The target is a DUF721 domain-containing protein from Cytophagales.

Target sequence: MSVTREYTARKSGTTTLKAALEEMLRAYQLKSRFSETYLVSSWERLVGKAIANRTGKIYVTEGRLFVEITSAPLRQELVLAKSKLIELINREMDEEVIRDVVFL

Starting nanobody, numbered sequentially rather than by an antibody scheme: AVQLQASGGGFVQPGGSLRLSCAASGFTDTSNVMNWFRQAPGKEREFVSEIETVLGITYYADSVKGRFTISRDNSKNTVYLQMNSLRAEDTATYYCAKEGGGSGYPPDAFYWGQGTQVTVSS

Every structure and binding change described here is a computational prediction, not an experimental observation.

## Variant 1: Ser31Lys/Glu50Tyr

Against the target, the Ser31Lys/Glu50Tyr form is predicted to perform on a par with the starting design. It adds a positive charge to CDR1 and trades a CDR2 acid for an aromatic ring. Neither nanobody can be placed reliably on the target, so there are no contacts to compare. The start remains our reference, the best design so far, from which each new variant is made.

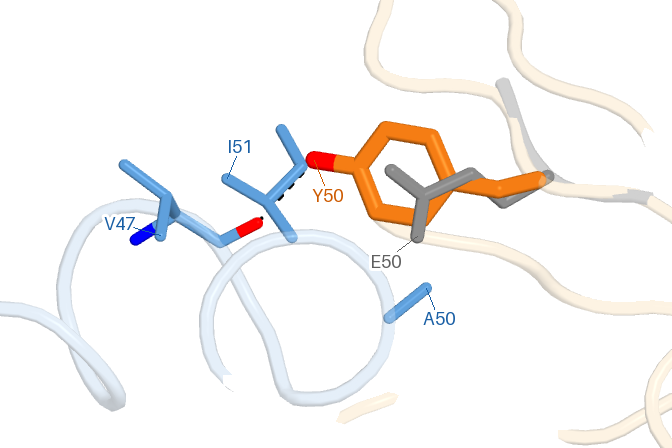
Glu50Tyr near target Val47, Ala50 and Ile51, with the old binder laid onto the new pose (old side chain gray, new one orange, target residues blue). In every panel, a dashed line is a polar contact in that particular model; the description keeps to bonds found in a majority of the models.

## Variant 2: Gly104Phe/Pro106Ala

The model suggests that Gly104Phe/Pro106Ala leaves affinity about where it was. CDR3 loses both a flexible glycine and a rigid proline, yet the binding geometry stays uncertain. We keep the reference.

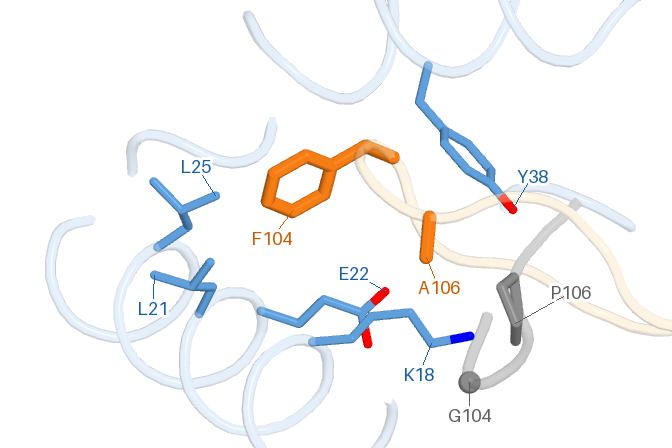
Gly104Phe/Pro106Ala near target Leu21, Leu25 and Tyr38, with the old binder laid onto the new pose.

## Variant 3: Val33Leu/Glu52Leu/Gly101Asp

Following Val33Leu/Glu52Leu/Gly101Asp, the nanobody is expected to bind more weakly. CDR1 and CDR2 each gain a leucine, and CDR3 gains an acid. Without a dependable structure we cannot trace the loss, and none of the three is kept.

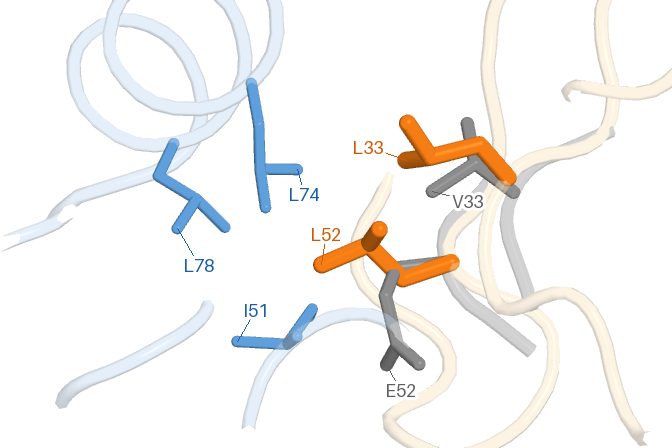
Val33Leu/Glu52Leu near target Ile51, Leu74 and Leu78, with the old binder laid onto the new pose.

## Variant 4: Ile57Trp/Gly100Asp/Pro106Lys

Let's talk about Ile57Trp/Gly100Asp/Pro106Lys. It hurts predicted binding. A bulky ring enters CDR2 and opposite charges enter CDR3, but where they would meet the target is unresolved. The reference stands.

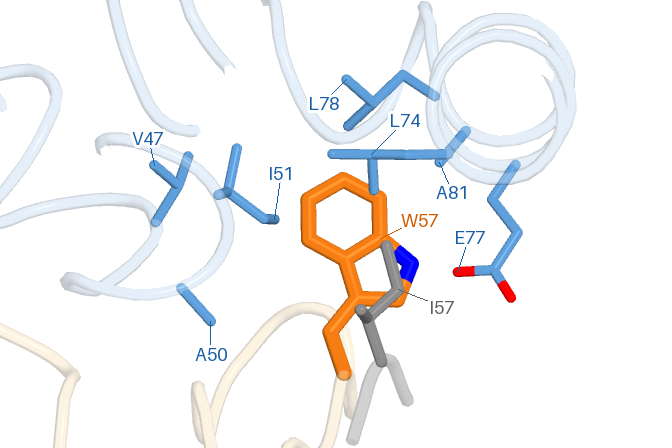
Ile57Trp with target residues including Ile51, Leu74 and Leu78.

## Variant 5: Asn32Trp/Glu52Tyr/Ala109Leu

The modelled interaction between the target and the Asn32Trp/Glu52Tyr/Ala109Leu variant suffers. Larger, more hydrophobic side chains in all three loops still yield no well-defined complex, so we discard them.

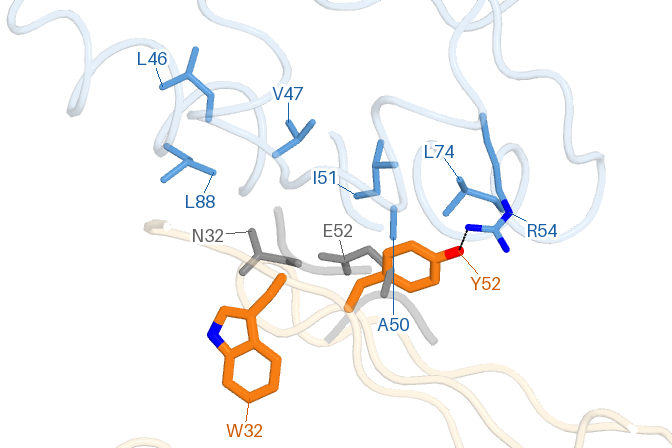
Asn32Trp/Glu52Tyr with target residues including Val47, Ile51 and Leu88.

## Variant 6: Asn32Tyr/Tyr105Gln

Against the target, the Asn32Tyr/Tyr105Gln form is predicted to perform worse than the reference. CDR1 gains an aromatic ring while CDR3 loses one. With the placement still uncertain, we cannot say which matters, and both are dropped.

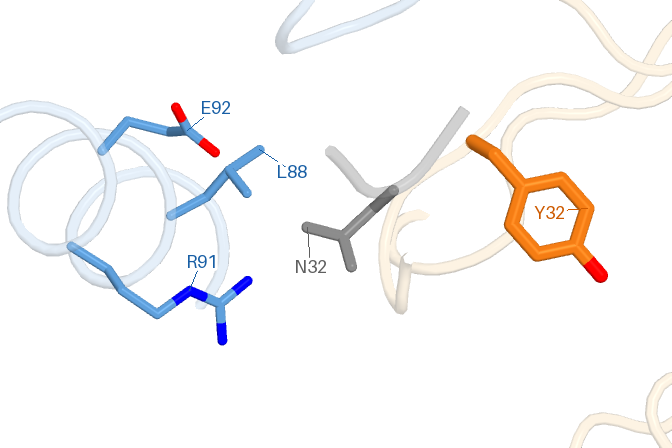
Asn32Tyr with target Leu88, Arg91 and Glu92.

## Variant 7: Gly100Pro/Ser103Pro

The model suggests that Gly100Pro/Ser103Pro leaves affinity higher than before. The nanobody now adopts a pose reliable enough to read. In CDR3, Pro103 rests against target Tyr38, and Pro100 grazes target Arg45.

Proline restricts backbone motion, and its ring sits well against aromatic side chains. A stiffer loop, already shaped for the target, is therefore a plausible explanation, although we cannot divide the credit between the mutations. This variant becomes the reference.

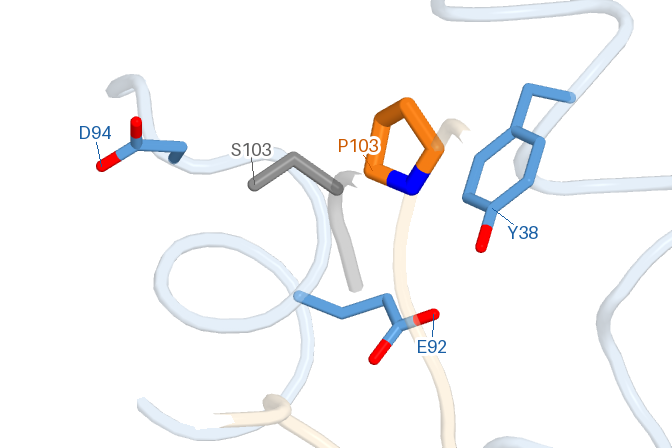
Ser103Pro with target Tyr38, Glu92 and Asp94.

## Variant 8: Thr30Lys/Leu55Asn

Following Thr30Lys/Leu55Asn, the nanobody is expected to bind far more weakly. In the reference, Thr30 of CDR1 lies against target Arg91 and Glu92 and hydrogen-bonds to the latter. Leu55 of CDR2 nestles against target Lys84, Leu85 and Leu88.

The variant loses its defined pose. Lysine may be repelled by target Arg91, and polar asparagine is probably a poor partner for the target's leucines. Neither mutation is kept.

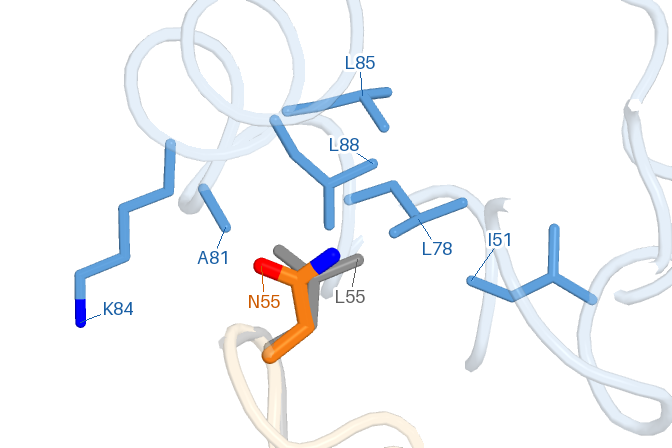
Leu55Asn near target Lys84, Leu85 and Leu88, with the variant laid onto the earlier pose.

## Variant 9: Thr30Ser/Glu52Gln/Phe110Met

Let's turn to Thr30Ser/Glu52Gln/Phe110Met. It helps predicted binding. Ser30 gives up threonine's packing against target Glu92 but keeps the hydrogen bond, adds another to that residue's backbone, and still touches target Arg91. In CDR2, Glu52 contacts target Val47 and Leu88, whereas Gln52 keeps the Val47 contact and bonds to the backbone of target Leu46. Unlike a carboxylate, glutamine's amide can donate a hydrogen bond, which may suit this spot.

Binder position 110 makes no lasting contact in either form. Elsewhere, binder Phe47 leaves target Lys49, and binder Tyr105 loses a backbone hydrogen bond to target Arg45. The new bonds may outweigh these losses. All three mutations pass into the reference.

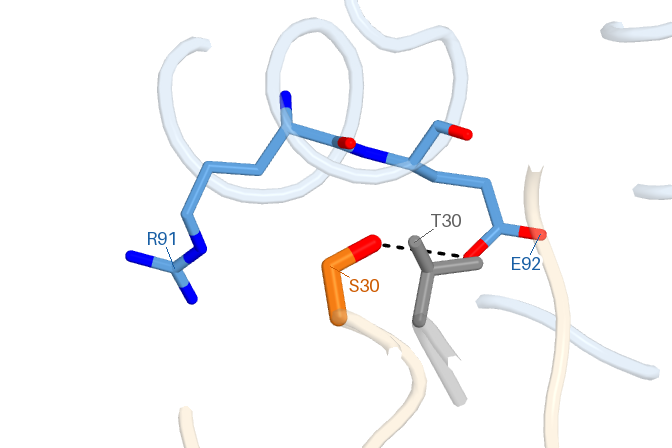
Thr30Ser with target Arg91 and Glu92.

## Variant 10: Ala109Tyr

The modelled interaction between the target and the Ala109Tyr variant benefits. Neither alanine nor tyrosine at this CDR3 position touches the target consistently, so direct contact does not explain the gain.

Other binder residues do gain packing: framework Phe47 against target Lys49, Pro100 against target Arg45, and Pro103 against target Tyr38. Tyrosine may therefore act indirectly, by supporting the loop's shape. Tyr109 joins the reference.

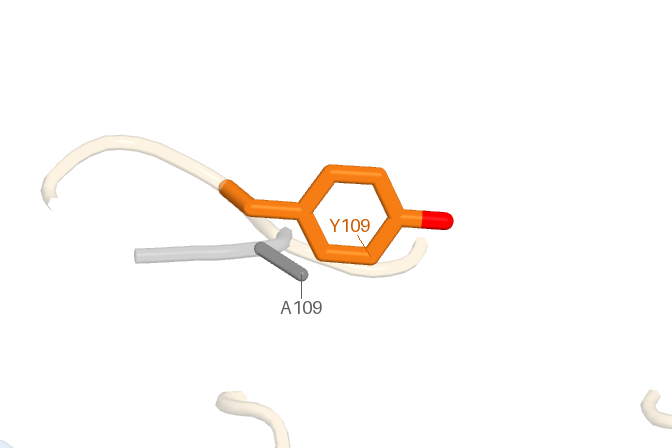
Ala109Tyr, with no target residue close enough to draw.

## Variant 11: Val33Trp/Glu50Trp/Gly101His

Against the target, the Val33Trp/Glu50Trp/Gly101His form is predicted to perform far worse than the reference. Beforehand, binder Val33 and Glu50 both sit against target Gly48. Glu50 also engages target Lys49 through packing, a salt bridge and a hydrogen bond to its backbone. Binder Gly101 only brushes target Arg45 and Glu92.

Afterwards, no reliable pose remains. Such a close approach to a glycine probably leaves little room for tryptophans, and removing Glu50 rules out its salt bridge. We keep the reference.

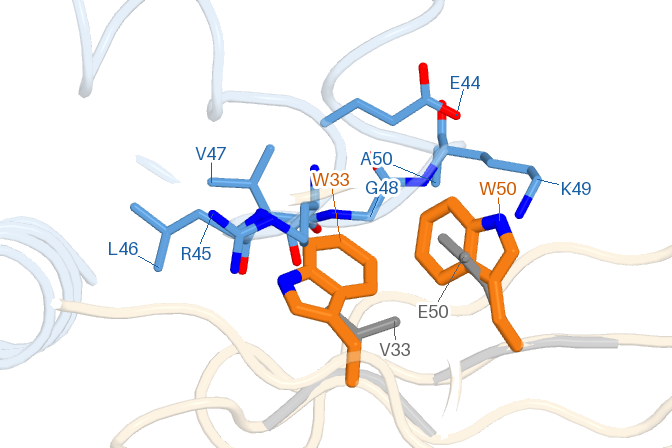
Val33Trp/Glu50Trp near target Val47, Gly48 and Lys49, with the variant laid onto the earlier pose.

## Variant 12: Leu55Ile/Ile57Leu

The model suggests that Leu55Ile/Ile57Leu leaves affinity much lower than before. The pose shifts, and binder residue 55 leaves target Lys84, Leu85 and Leu88 for target Ile51. Binder residue 57 holds on to target Ile51 but loses Leu74.

These side chains are isomers that differ in where they branch. The target's helical surface thus appears to select for shape as well as hydrophobicity. The swap is rejected.

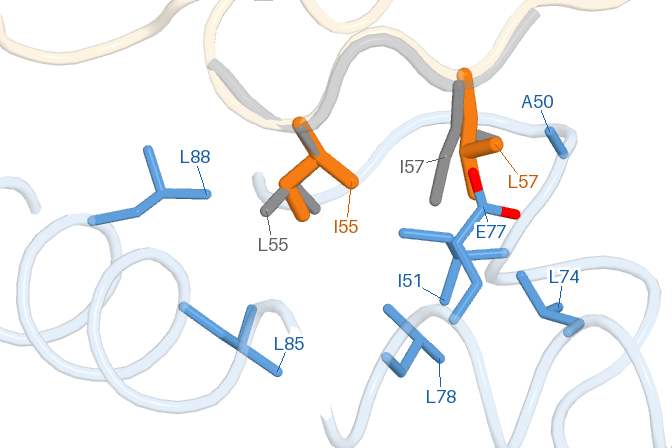
Leu55Ile/Ile57Leu with target residues including Ile51, Leu74, Leu85 and Leu88.

## Variant 13: Ser31Ala

Following Ser31Ala, the nanobody is expected to bind more weakly. Ser31 in CDR1 lightly touches target Arg45 and Glu92, while alanine grazes only Glu92. A polar group may be preferable beside these charges, but such faint contacts hardly explain the loss. Serine stays.

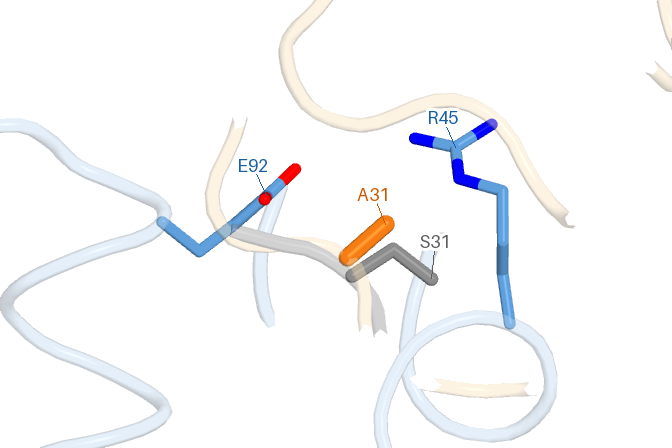
Ser31Ala with target Arg45 and Glu92.

## Variant 14: Ser30Asn

Let's consider Ser30Asn. It hurts predicted binding. Ser30 lies against target Arg91 and Glu92, bonding to both the side chain and backbone of Glu92. Asparagine still touches Arg91 and bonds to its backbone, but loses Glu92 altogether. The short hydroxyl seems to fit this geometry better than the longer amide, and we retain it.

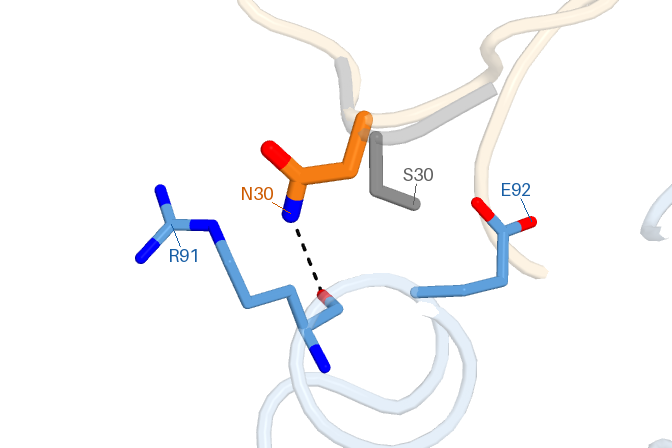
Ser30Asn with target Arg91 and Glu92.

## Variant 15: Leu55Tyr/Gly102Lys

The modelled interaction between the target and the Leu55Tyr/Gly102Lys variant suffers badly. Tyr55 keeps target Lys84 and Leu88 but loses Leu85. In CDR3, the Gly102 backbone bonds to target Tyr38 and Glu92, whereas Lys102 merely skims target Arg45.

The nanobody also moves. Its Phe47 picks up target Ala50 and its Tyr59 engages target Arg54, but packing is lost between its Ser30 and target Arg91, and between its Phe47 and Glu50 and target Lys49. Extra bulk at either mutated position could cause this displacement. Both mutations are dropped.

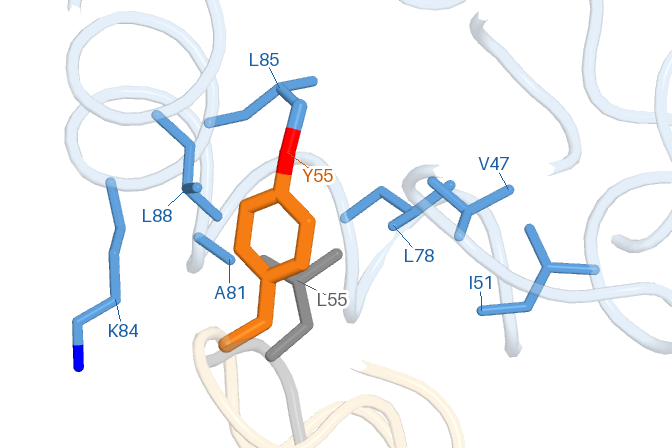
Leu55Tyr with target residues including Lys84, Leu85 and Leu88.

## Variant 16: Gln52Glu/Pro100Ala/Met110Phe

Against the target, the Gln52Glu/Pro100Ala/Met110Phe form is predicted to perform far worse than the reference. Binder residue 52 gives up its bond to target Leu46 and its contact with Val47, touching Leu88 instead. Pro100 has both packing and a backbone hydrogen bond with target Arg45, which Ala100 scarcely reaches.

As the pose changes, binder Val54 meets target Leu88 and binder Ile57 leaves target Leu74. The result is consistent with roles for the amide and the rigid proline, though it isolates neither. The reference stands.

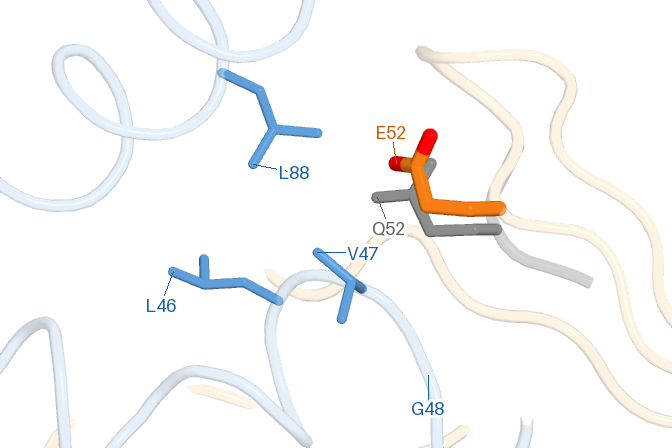
Gln52Glu with target Leu46, Val47, Gly48 and Leu88.

## Variant 17: Ser31Asn/Tyr59Glu

The model suggests that Ser31Asn/Tyr59Glu leaves affinity roughly where it was. Tyr59 in CDR2 lies against target Lys49 and Ala50 and bonds to Asn53. Glu59 keeps only Ala50 of these, but forms a salt bridge with target Arg54. Asn31 loses serine's faint contacts.

Binder Asn32 gains packing with target Leu88 and a bond to Glu92, while binder Ser30 leaves target Arg91. The backbone bond to target Arg45 passes from binder Pro100 to Pro106. Gains and losses apparently cancel, and the reference is unchanged.

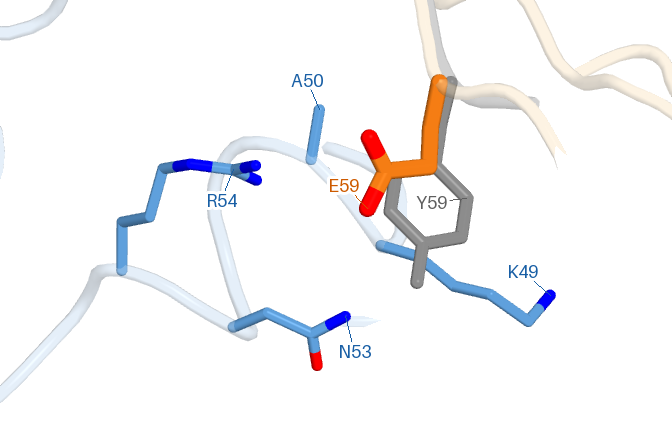
Tyr59Glu with target Lys49, Ala50, Asn53 and Arg54.

## Variant 18: Asn32Tyr

Following Asn32Tyr, the nanobody is expected to bind far more weakly. Asn32 in CDR1 just reaches target Leu88 and Arg91, whereas tyrosine finds no stable contact and the pose shifts. Binder Ser30 loses its packing with target Arg91 and a bond to Glu92, and binder Pro100 loses its bond to target Arg45.

New contacts, from binder Val54 to target Leu88 and from binder Glu99 and Pro106 to target Arg45, apparently fail to compensate. The ring is probably too large for this position, so asparagine stays.

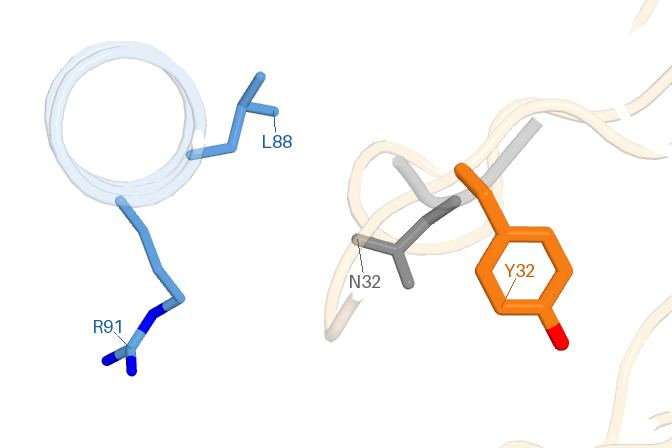
Asn32Tyr with target Leu88 and Arg91.

## What the target wants

The best design is variant 10, carrying Thr30Ser/Glu52Gln/Gly100Pro/Ser103Pro/Ala109Tyr/Phe110Met. Its predicted binding is far better than that of the start, although its interface is modelled with only moderate confidence.

Final sequence: AVQLQASGGGFVQPGGSLRLSCAASGFTDSSNVMNWFRQAPGKEREFVSEIQTVLGITYYADSVKGRFTISRDNSKNTVYLQMNSLRAEDTATYYCAKEPGGPGYPPDYMYWGQGTQVTVSS

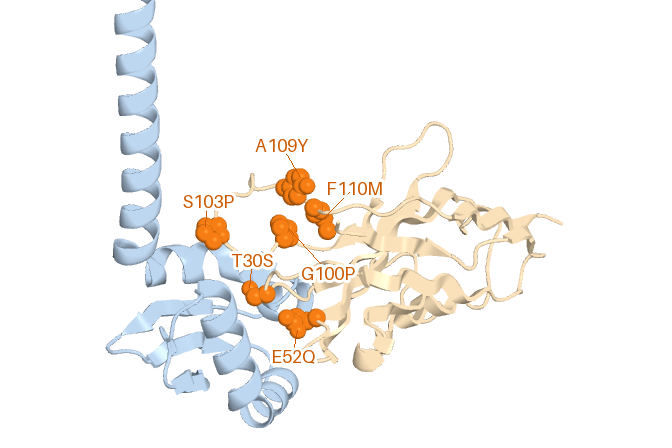
The whole final complex, with the target pale blue, the binder pale orange and side chains that differ from the start as orange spheres.

The predictions favor precisely shaped aliphatic side chains on the target's helices: binder Leu55 against target Lys84, Leu85 and Leu88, and binder Ile57 against target Ile51 and Leu74. Nearby, they favor a compact Val33 beside target Gly48, an acidic Glu50 facing target Lys49, and a Gln52 amide for the backbone of target Leu46. Binder Phe47 and Tyr59 add aromatic packing, though glutamate at 59 is tolerated alongside Ser31Asn.

In CDR1, the favored residue at 30 is serine, whose small hydroxyl suits target Glu92. In CDR3, the favored arrangement puts Glu99 and Pro100 against target Arg45, Pro103 against target Tyr38, and the Gly102 backbone within reach of target Tyr38 and Glu92. Binder Tyr109 seems to help indirectly.

The predictions disfavor asparagine at binder position 30, alanine at 31 and especially tyrosine at 32. Combined mutations also warn, less specifically, against bulk at 33, 50 or 102 and against changing the shape or polarity of the Leu55 and Ile57 pair.